Designing a minibinder against a FAT domain-containing protein

A phenylalanine sits in the middle of a helical surface on the FAT domain-containing protein of Macrostomum lignano, with leucines, alanines and a tyrosine nearby and charged side chains around them. An 85-residue minibinder is modelled against this surface. All structures and outcomes here come from a computer model's assessment of the interface, and none has been measured.

Target sequence: MSCNQLELDNDCRSHSLPSGVWADALIQLEVTNRMPYNSLLAWYRRALSCCPYSVRLWCQLADCQLRRGAPWPAVRDTLDAALNSGLHSESDLALLDAKLRFCAAVYFYRNLLETKRH

Starting binder sequence: DLYYILDMIEEIREFLRGLAKASKKKASSEEAELAAKAFESIFEYLRMLKKIVKKSGSSSPAIEDILDELYNIAKELQEESEASA

Co-folded model of the target and the binder:
């Protein structure tokens, strides 16, 4: 799946892009263009403004933060915001909660290993 | 659209790879406790992912097979980690 930056730029004017198009484009911007973290966060905020109920986009942002080494509170706040975004599906809420607990385990385990290695 | 589940599967694989690397060393009781909590969170996360895949109309048996495989890998690694502690 690919969506180049020109296609994203052309479609941003409508504010009606489907969440899947946003999600694909943002992954490509991260991977192929090596976009700076703060710029990538700004794009995610715009995407989520347009598609606040997209479980995929919220999870993708949290994963991006994990990959880029963001501190635990940033990832926690993202997933808390997702849980409060108005998602209505019981299964989606359960997935987000499970992801939050998984991300916490990742951060605490990695922090312990780093502390002991020093 | 279930393709985003594949991204989450890859995040779990990456973490399991790190756990496997760390578990080859003798673990302190604190490390063993955090690893146990990490495995618990992985099993719950995989259970939720499988529920979502099944609820989507079960037209994705390949994704269900991948989730089952990942569960088995995590379980085997959990057992190896306990044996090395």
């Amino acid at each position: 799946m690919s969506c180049n930056q020109l296609e994203l730029d052309n479609d941003c004017r409508s504010h009606s892009l489907p969440s899947g198009v946003w999600a694909d484009a943002l992954i490509q911007l991260e991977v192929t263009n090596r976009m700076p973290y703060n710029s990538l966060l700004a794009w995610y905020r715009r995407a989520l403004s347009c598609c606040p109920y997209s479980v995929r986009l919220w999870c993708q942002l949290a994963d991006c933060q994990l990959r880029r080494g963001a501190p635990w509170p940033a990832v926690r706040d993202t997933l808390d915001a997702a849980l409060n975004s108005g998602l209505h599906s019981e299964s989606d809420l359960a997935l987000l909660d499970a992801k939050l607990r998984f991300c916490a385990a990742v951060y605490f385990y990695r922090n312990l290993l780093e502390t002991k290695r020093h | 659209d279930l393709y985003y589940i594949l991204d989450m599967i890859e995040e779990i694989r990456e973490f399991l790879r790190g756990l496997a690397k760390a578990s080859k060393k003798k673990a302190s009781s604190e490390e063993a406790e955090l690893a146990a909590k990490a495995f618990e969170s992985i099993f719950e996360y995989l259970r939720m992912l499988k529920k979502i895949v099944k609820k989507s109309g079960s037209s994705s048996p390949a994704i269900e097979d991948i989730l089952d495989e990942l569960y088995n890998i995590a379980k085997e690694l959990q057992e190896e980690s306990e044996a090395s502690a």

That phenylalanine is target F102. In the starting complex it meets I12 and F15 from the binder's first helix, and I42 and Y45 from the second. Target L95 lies to one side, and target Y109 and L112 to the other. Each trial mutates the working design, meaning the best one so far, and is compared with it.

Trial 1 makes I52V in the binder's second helix, where the isoleucine rests against target L95. The variant comes out ahead in the prediction and becomes the working design. Valine still reaches L95, while binder E11 loses its salt bridge to target R67. The shorter branched side chain may fit more comfortably, but the contacts do not explain the gain.

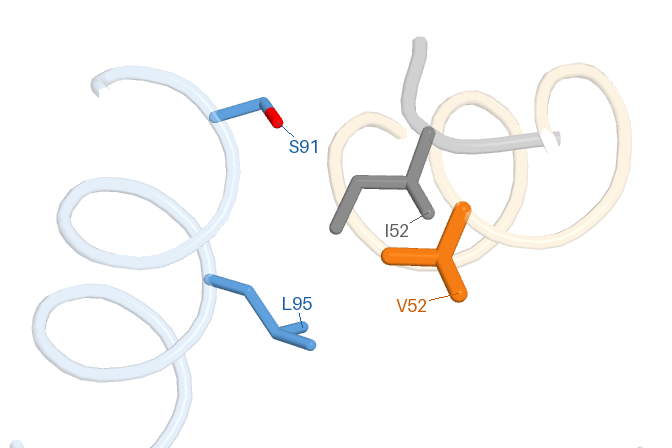
I52V beside target S91 and L95, with the old side chain in gray, the new one in orange and target residues in blue. Dashes in these pictures mark polar contacts in a single prediction; the description keeps to bonds found in a majority of the models.

Trial 2 makes I12L in the first helix, changing a residue that lies against target F102. In the prediction it comes out far behind. Leucine also touches F102, and binder M8 picks up a contact with target K99. Since the two side chains are isomers, the cost probably reflects shape, with isoleucine's branch near the backbone suiting this spot better.

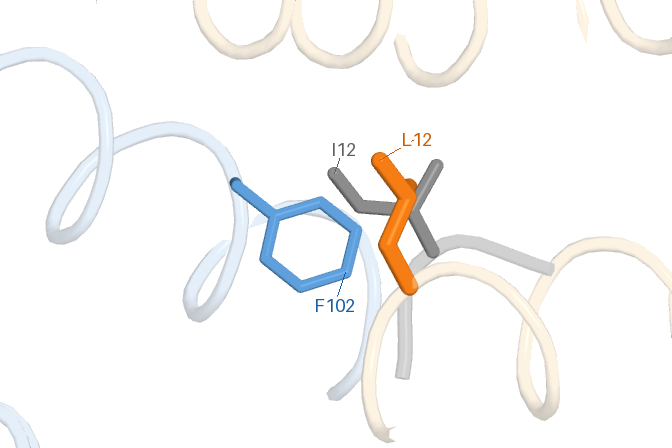
I12L next to target F102.

In trial 3, F15W replaces a first-helix ring that contacts target F102, V106 and Y109. This variant falls far behind in the prediction. Tryptophan keeps F102 and V106 but trades Y109 for R110, and binder I12 loses touch with F102. The larger ring seems to disturb both its own seat and the neighbouring packing.

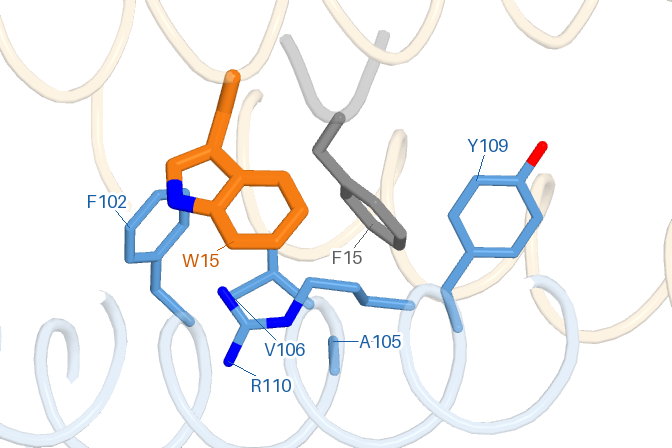
F15W among target F102, A105, V106, Y109 and R110.

Trial 4 tests Y45D in the second helix. The tyrosine lies across target L95, A98, K99 and F102 and hydrogen-bonds to K99. The prediction puts the variant far behind, and the binder can no longer be placed reliably. Aspartate presumably leaves the nonpolar patch uncovered and brings in a charge that is costly to bury.

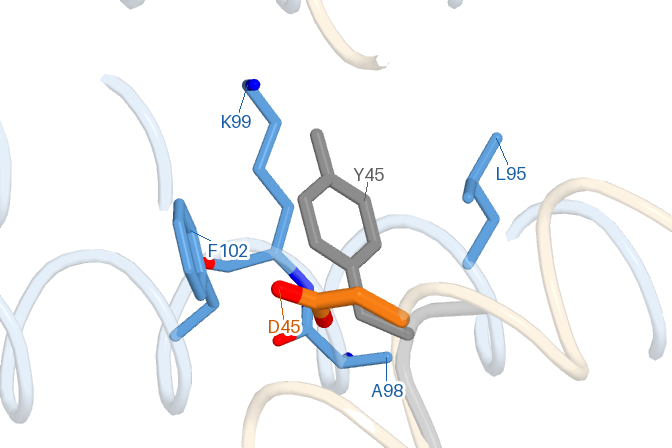
Y45D laid onto the earlier design's pose, with target L95, A98, K99 and F102.

Trial 5 makes E31L in the second helix, where the glutamate touches target L112 and K116 and forms a salt bridge with the lysine. It comes out far behind in the prediction. No dependable bound arrangement emerges, which suggests that a nonpolar side chain cannot stand in for the acid, even beside a target leucine.

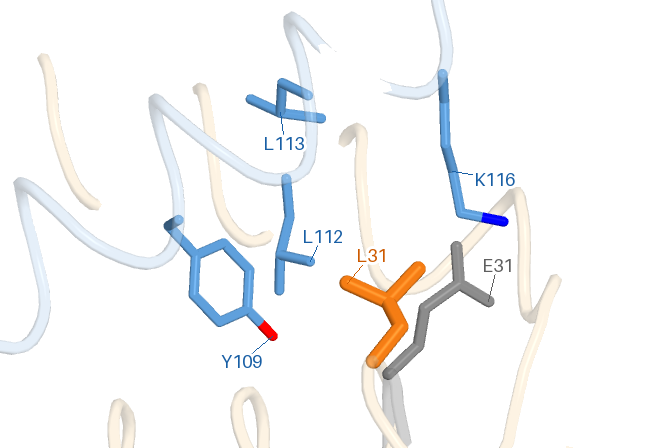
E31L with target Y109, L112, L113 and K116.

In trial 6, A22L enlarges a first-helix alanine that only grazes target Y109. The variant comes out behind in the prediction. Leucine makes fuller contact with Y109, but binder E30 leaves target L112 and binder E31 loses its salt bridge to target K116. The added bulk may nudge the adjacent helix out of position.

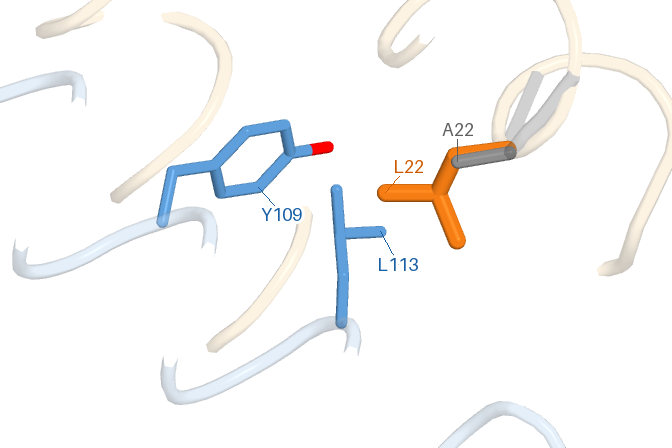
A22L near target Y109 and L113.

Trial 7 makes E30A, shortening a second-helix glutamate that leans on target L112. It comes out about level in the prediction and is not kept. Alanine hardly reaches L112, and binder K55 gains a hydrogen bond to target S91. Either the glutamate's contact is worth little or the new bond offsets its loss.

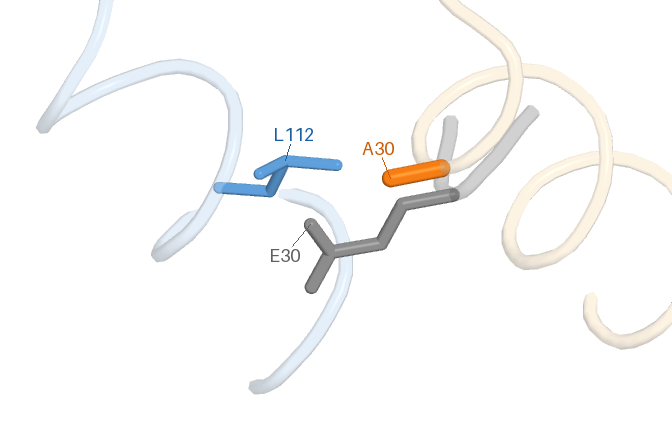
E30A beside target L112.

Trial 8 tests E31W, replacing the binder glutamate that lies against target L112 and pairs with K116. The result is far behind in the prediction, with a placement too uncertain for contacts to be read. A broad aromatic surface apparently does not make up for the lost carboxylate.

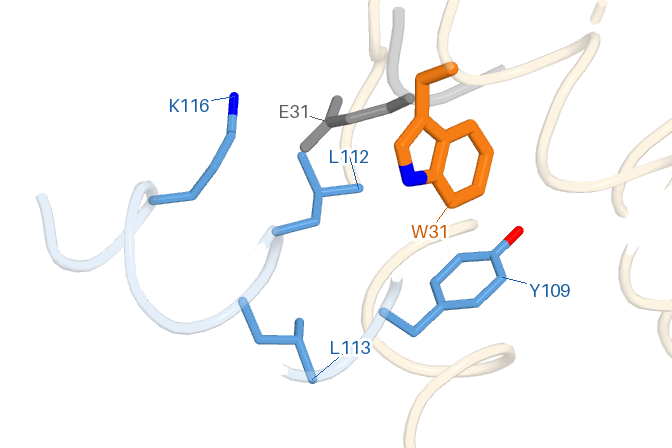
E31W with target Y109, L112, L113 and K116.

In trial 9, E31Y changes the same partner of target L112 and K116. The prediction again leaves the variant far behind, without a trustworthy pose. Tyrosine can form hydrogen bonds, so a polar tip alone seems insufficient, and glutamate's charge, slender shape or both may be needed.

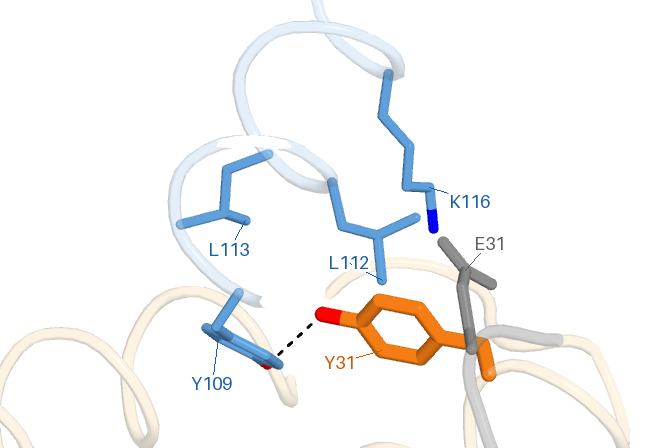
E31Y with target Y109, L112, L113 and K116.

Trial 10 makes M48A in the second helix, where methionine contacts target A94, L95 and A98. This variant comes out ahead in the prediction, and the working design now carries I52V and M48A. Alanine touches only L95. A small, helix-favoring residue may let the helices settle together without having to immobilize a long, flexible side chain, so less contact need not mean a poorer design.

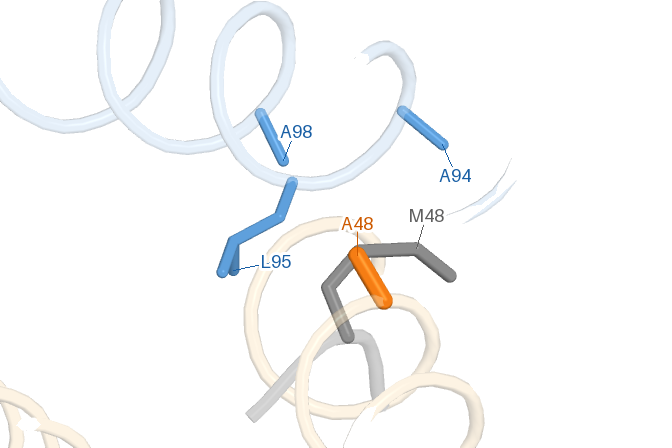
M48A facing target A94, L95 and A98.

Trial 11 combines Y45Q and A48L in the second helix. The tyrosine covers target L95, A98, K99 and F102, with a hydrogen bond to K99, and the alanine touches L95. Together the mutations come out far behind in the prediction, and the binder's position is unresolved. Loss of the ring is a likely cause, given Y45D, but renewed bulk at position 48 could also contribute.

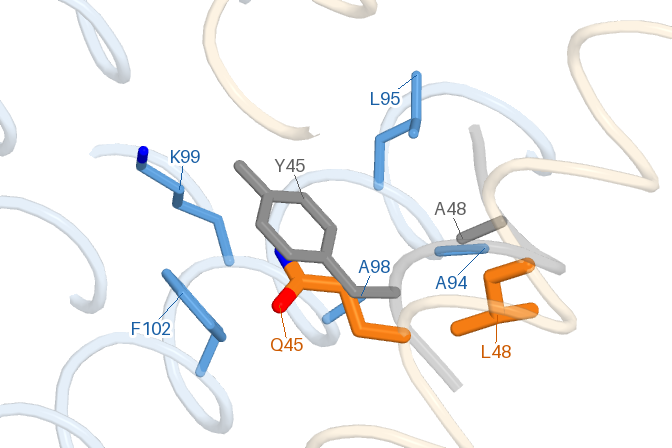
Y45Q and A48L with target A94, L95, A98, K99 and F102.

Trial 12 tests Y45R alone, exchanging the tyrosine that spans the patch from target L95 to F102. It lands far behind in the prediction and yields no reliable complex. Arginine is long, but it lacks an aromatic ring, and its positive charge is probably unwelcome beside target K99.

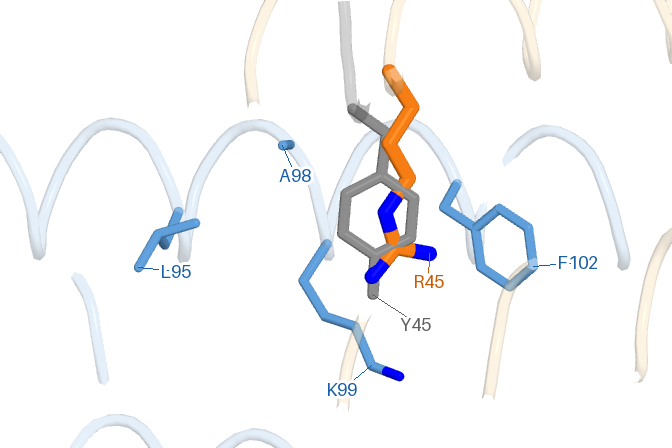
Y45R with target L95, A98, K99 and F102.

Trial 13 pairs F15Y in the first helix with E30Y in the second. The phenylalanine contacts target F102, V106 and Y109, and the glutamate contacts target L112. The pair comes out far behind in the prediction. Binder Y15 keeps F102 and V106, swaps Y109 for L113 and hydrogen-bonds to the backbone of target A105, while binder Y30 finds no lasting partner. Binder D1 loses its salt bridge to target R56, and binder E31 its packing against target K116. As with F15W, the ring at position 15 leaves Y109, which may matter, though the two mutations' effects cannot be separated.

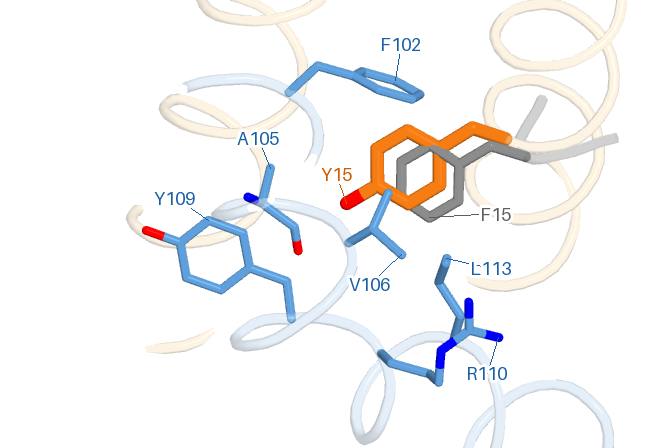
F15Y among target F102, A105, V106, Y109, R110 and L113.

In trial 14, A38I changes a second-helix alanine that just brushes target A105. The prediction places it behind the working design. Isoleucine presses against A105 and Y109, but the salt bridge from binder D1 to target R56 goes, as does the contact of binder E30 with target L112. The branched side chain may act as a wedge where the helices run close.

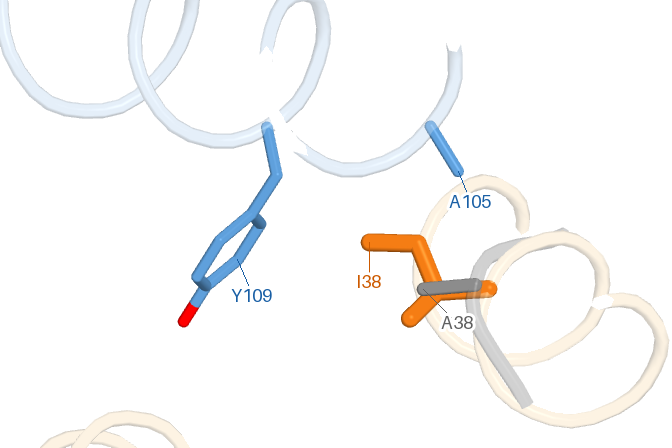
A38I opposite target A105 and Y109.

Trial 15 combines M8Q and E40K. The methionine, in the first helix, sits against target C59 and L95, while the glutamate, in the second, has no consistent contact with the target. The pair comes out ahead in the prediction, and both mutations join the working design. Binder Q8 hydrogen-bonds to target D63 and K99, and K40 remains without a regular partner. Binder E11 now touches D63 and moves its salt bridge from target K99 to R67, while binder Y45 gives up its hydrogen bond to K99. An amide can both donate and accept hydrogen bonds, so glutamine plausibly suits a spot between an acid and a lysine. Neither mutation is tested alone, however, and E40K could act through overall charge or helix stability.

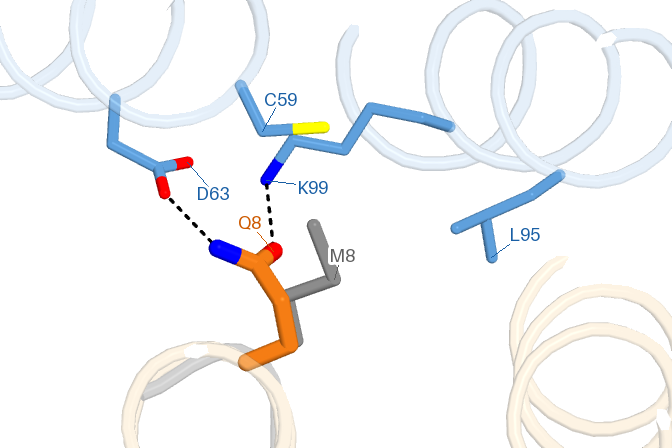
M8Q with target C59, D63, L95 and K99.

Trial 16 makes Y45H, at a point where the binder tyrosine still lies over target L95, A98, K99 and F102 but no longer has its hydrogen bond. The variant comes out behind in the prediction. Histidine holds on to A98, K99 and F102 and loses L95. A smaller ring seems to do part of the job, which would fit the heavier losses with non-aromatic replacements, although those were made in earlier working designs.

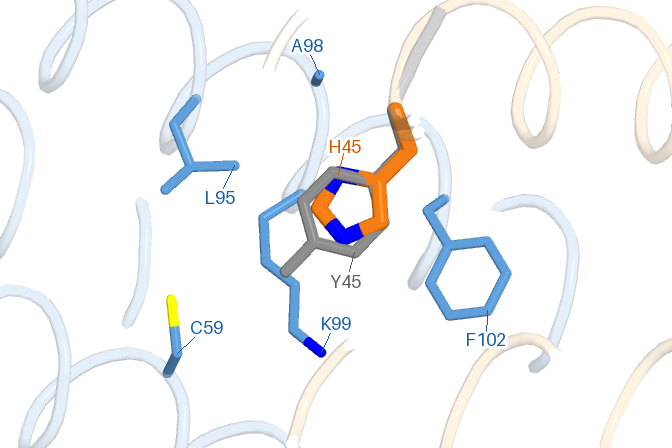
Y45H with target C59, L95, A98, K99 and F102.

Trial 17 brings G18E and A22I into the first helix. The glycine has no persistent target contact, and the alanine only skims target Y109 and L113. The prediction shows roughly a tie, so the working design stands. Binder E18 forms a salt bridge with target R110, and I22 settles against Y109. Elsewhere, binder D7 pairs with target R56 and binder L34 reaches target F108, but binder E31 loses its salt bridge to target K116. That bridge also breaks with A22L, so bulk at position 22 may carry a cost that the new contacts only balance.

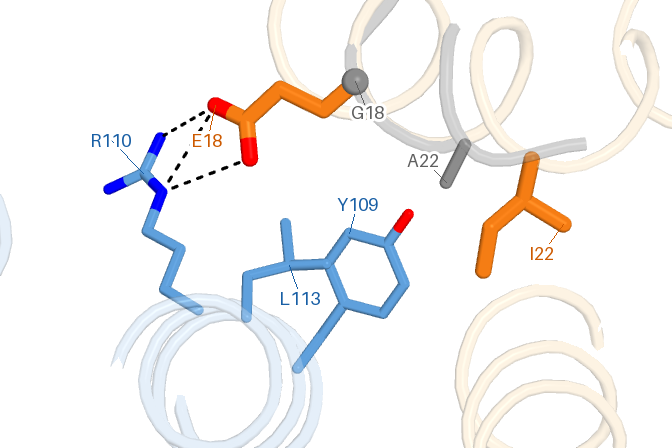
A22I and G18E near target Y109, R110 and L113.

Trial 18 makes E31K, reversing the charge of the binder residue that touches target L112 and forms a salt bridge with K116. It comes out far behind in the prediction. The new lysine lies against L112 and L113 and no longer meets K116, while binder K55 gains a hydrogen bond to target S91. Repulsion from K116 is plausible, and every replacement tried here removes the negative charge. The bridge is probably not the whole explanation, since trial 17 loses it without falling behind.

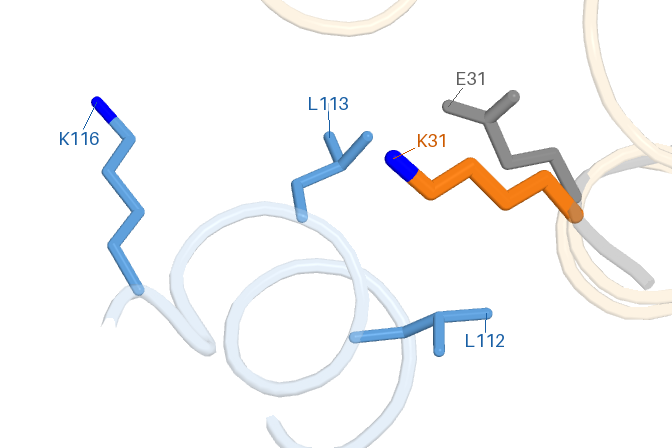
E31K with target L112, L113 and K116.

The best design overall is the one from trial 15, carrying M8Q, E40K, M48A and I52V. It comes out far ahead of the starting binder in the prediction, and its interface is modelled with confidence.

Final binder sequence: DLYYILDQIEEIREFLRGLAKASKKKASSEEAELAAKAFKSIFEYLRALKKVVKKSGSSSPAIEDILDELYNIAKELQEESEASA

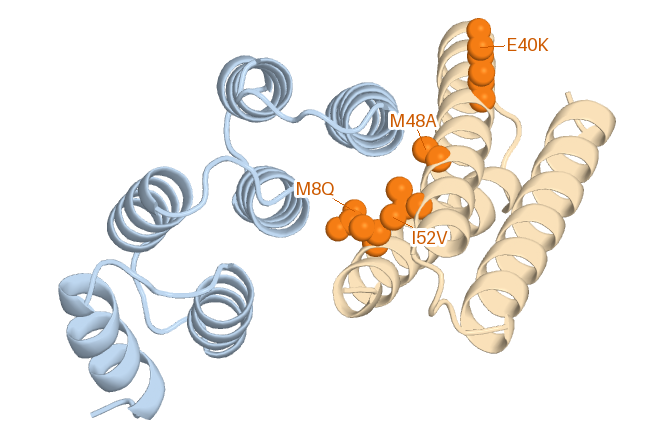
The whole final complex, with the target in pale blue, the binder in pale orange and the side chains that differ from the start as orange spheres.

For this target, the predictions favor a closely fitted nonpolar core around target F102. On the binder, that means isoleucine at 12, phenylalanine at 15 reaching target V106 and Y109, and tyrosine at 45 extending to target L95. Binder L19, L34, I42 and L49 add nonpolar contacts, though they are not varied. Facing target L95, modest side chains are preferred, with alanine at binder position 48 and valine at 52.

Around the core, the predictions favor complementary polar groups, above all glutamate at binder position 31 beside target K116. Glutamine at 8, between target D63 and K99, is favored in combination with lysine at 40, and position 30 tolerates alanine. The changes to avoid in the binder are removing or shrinking the ring at 45, reshaping 12 or 15, and putting a nonpolar, aromatic or positive residue at 31. Positions 22 and 38 are best left small, because larger side chains there gain local contacts while others are lost, with no improvement in predicted binding.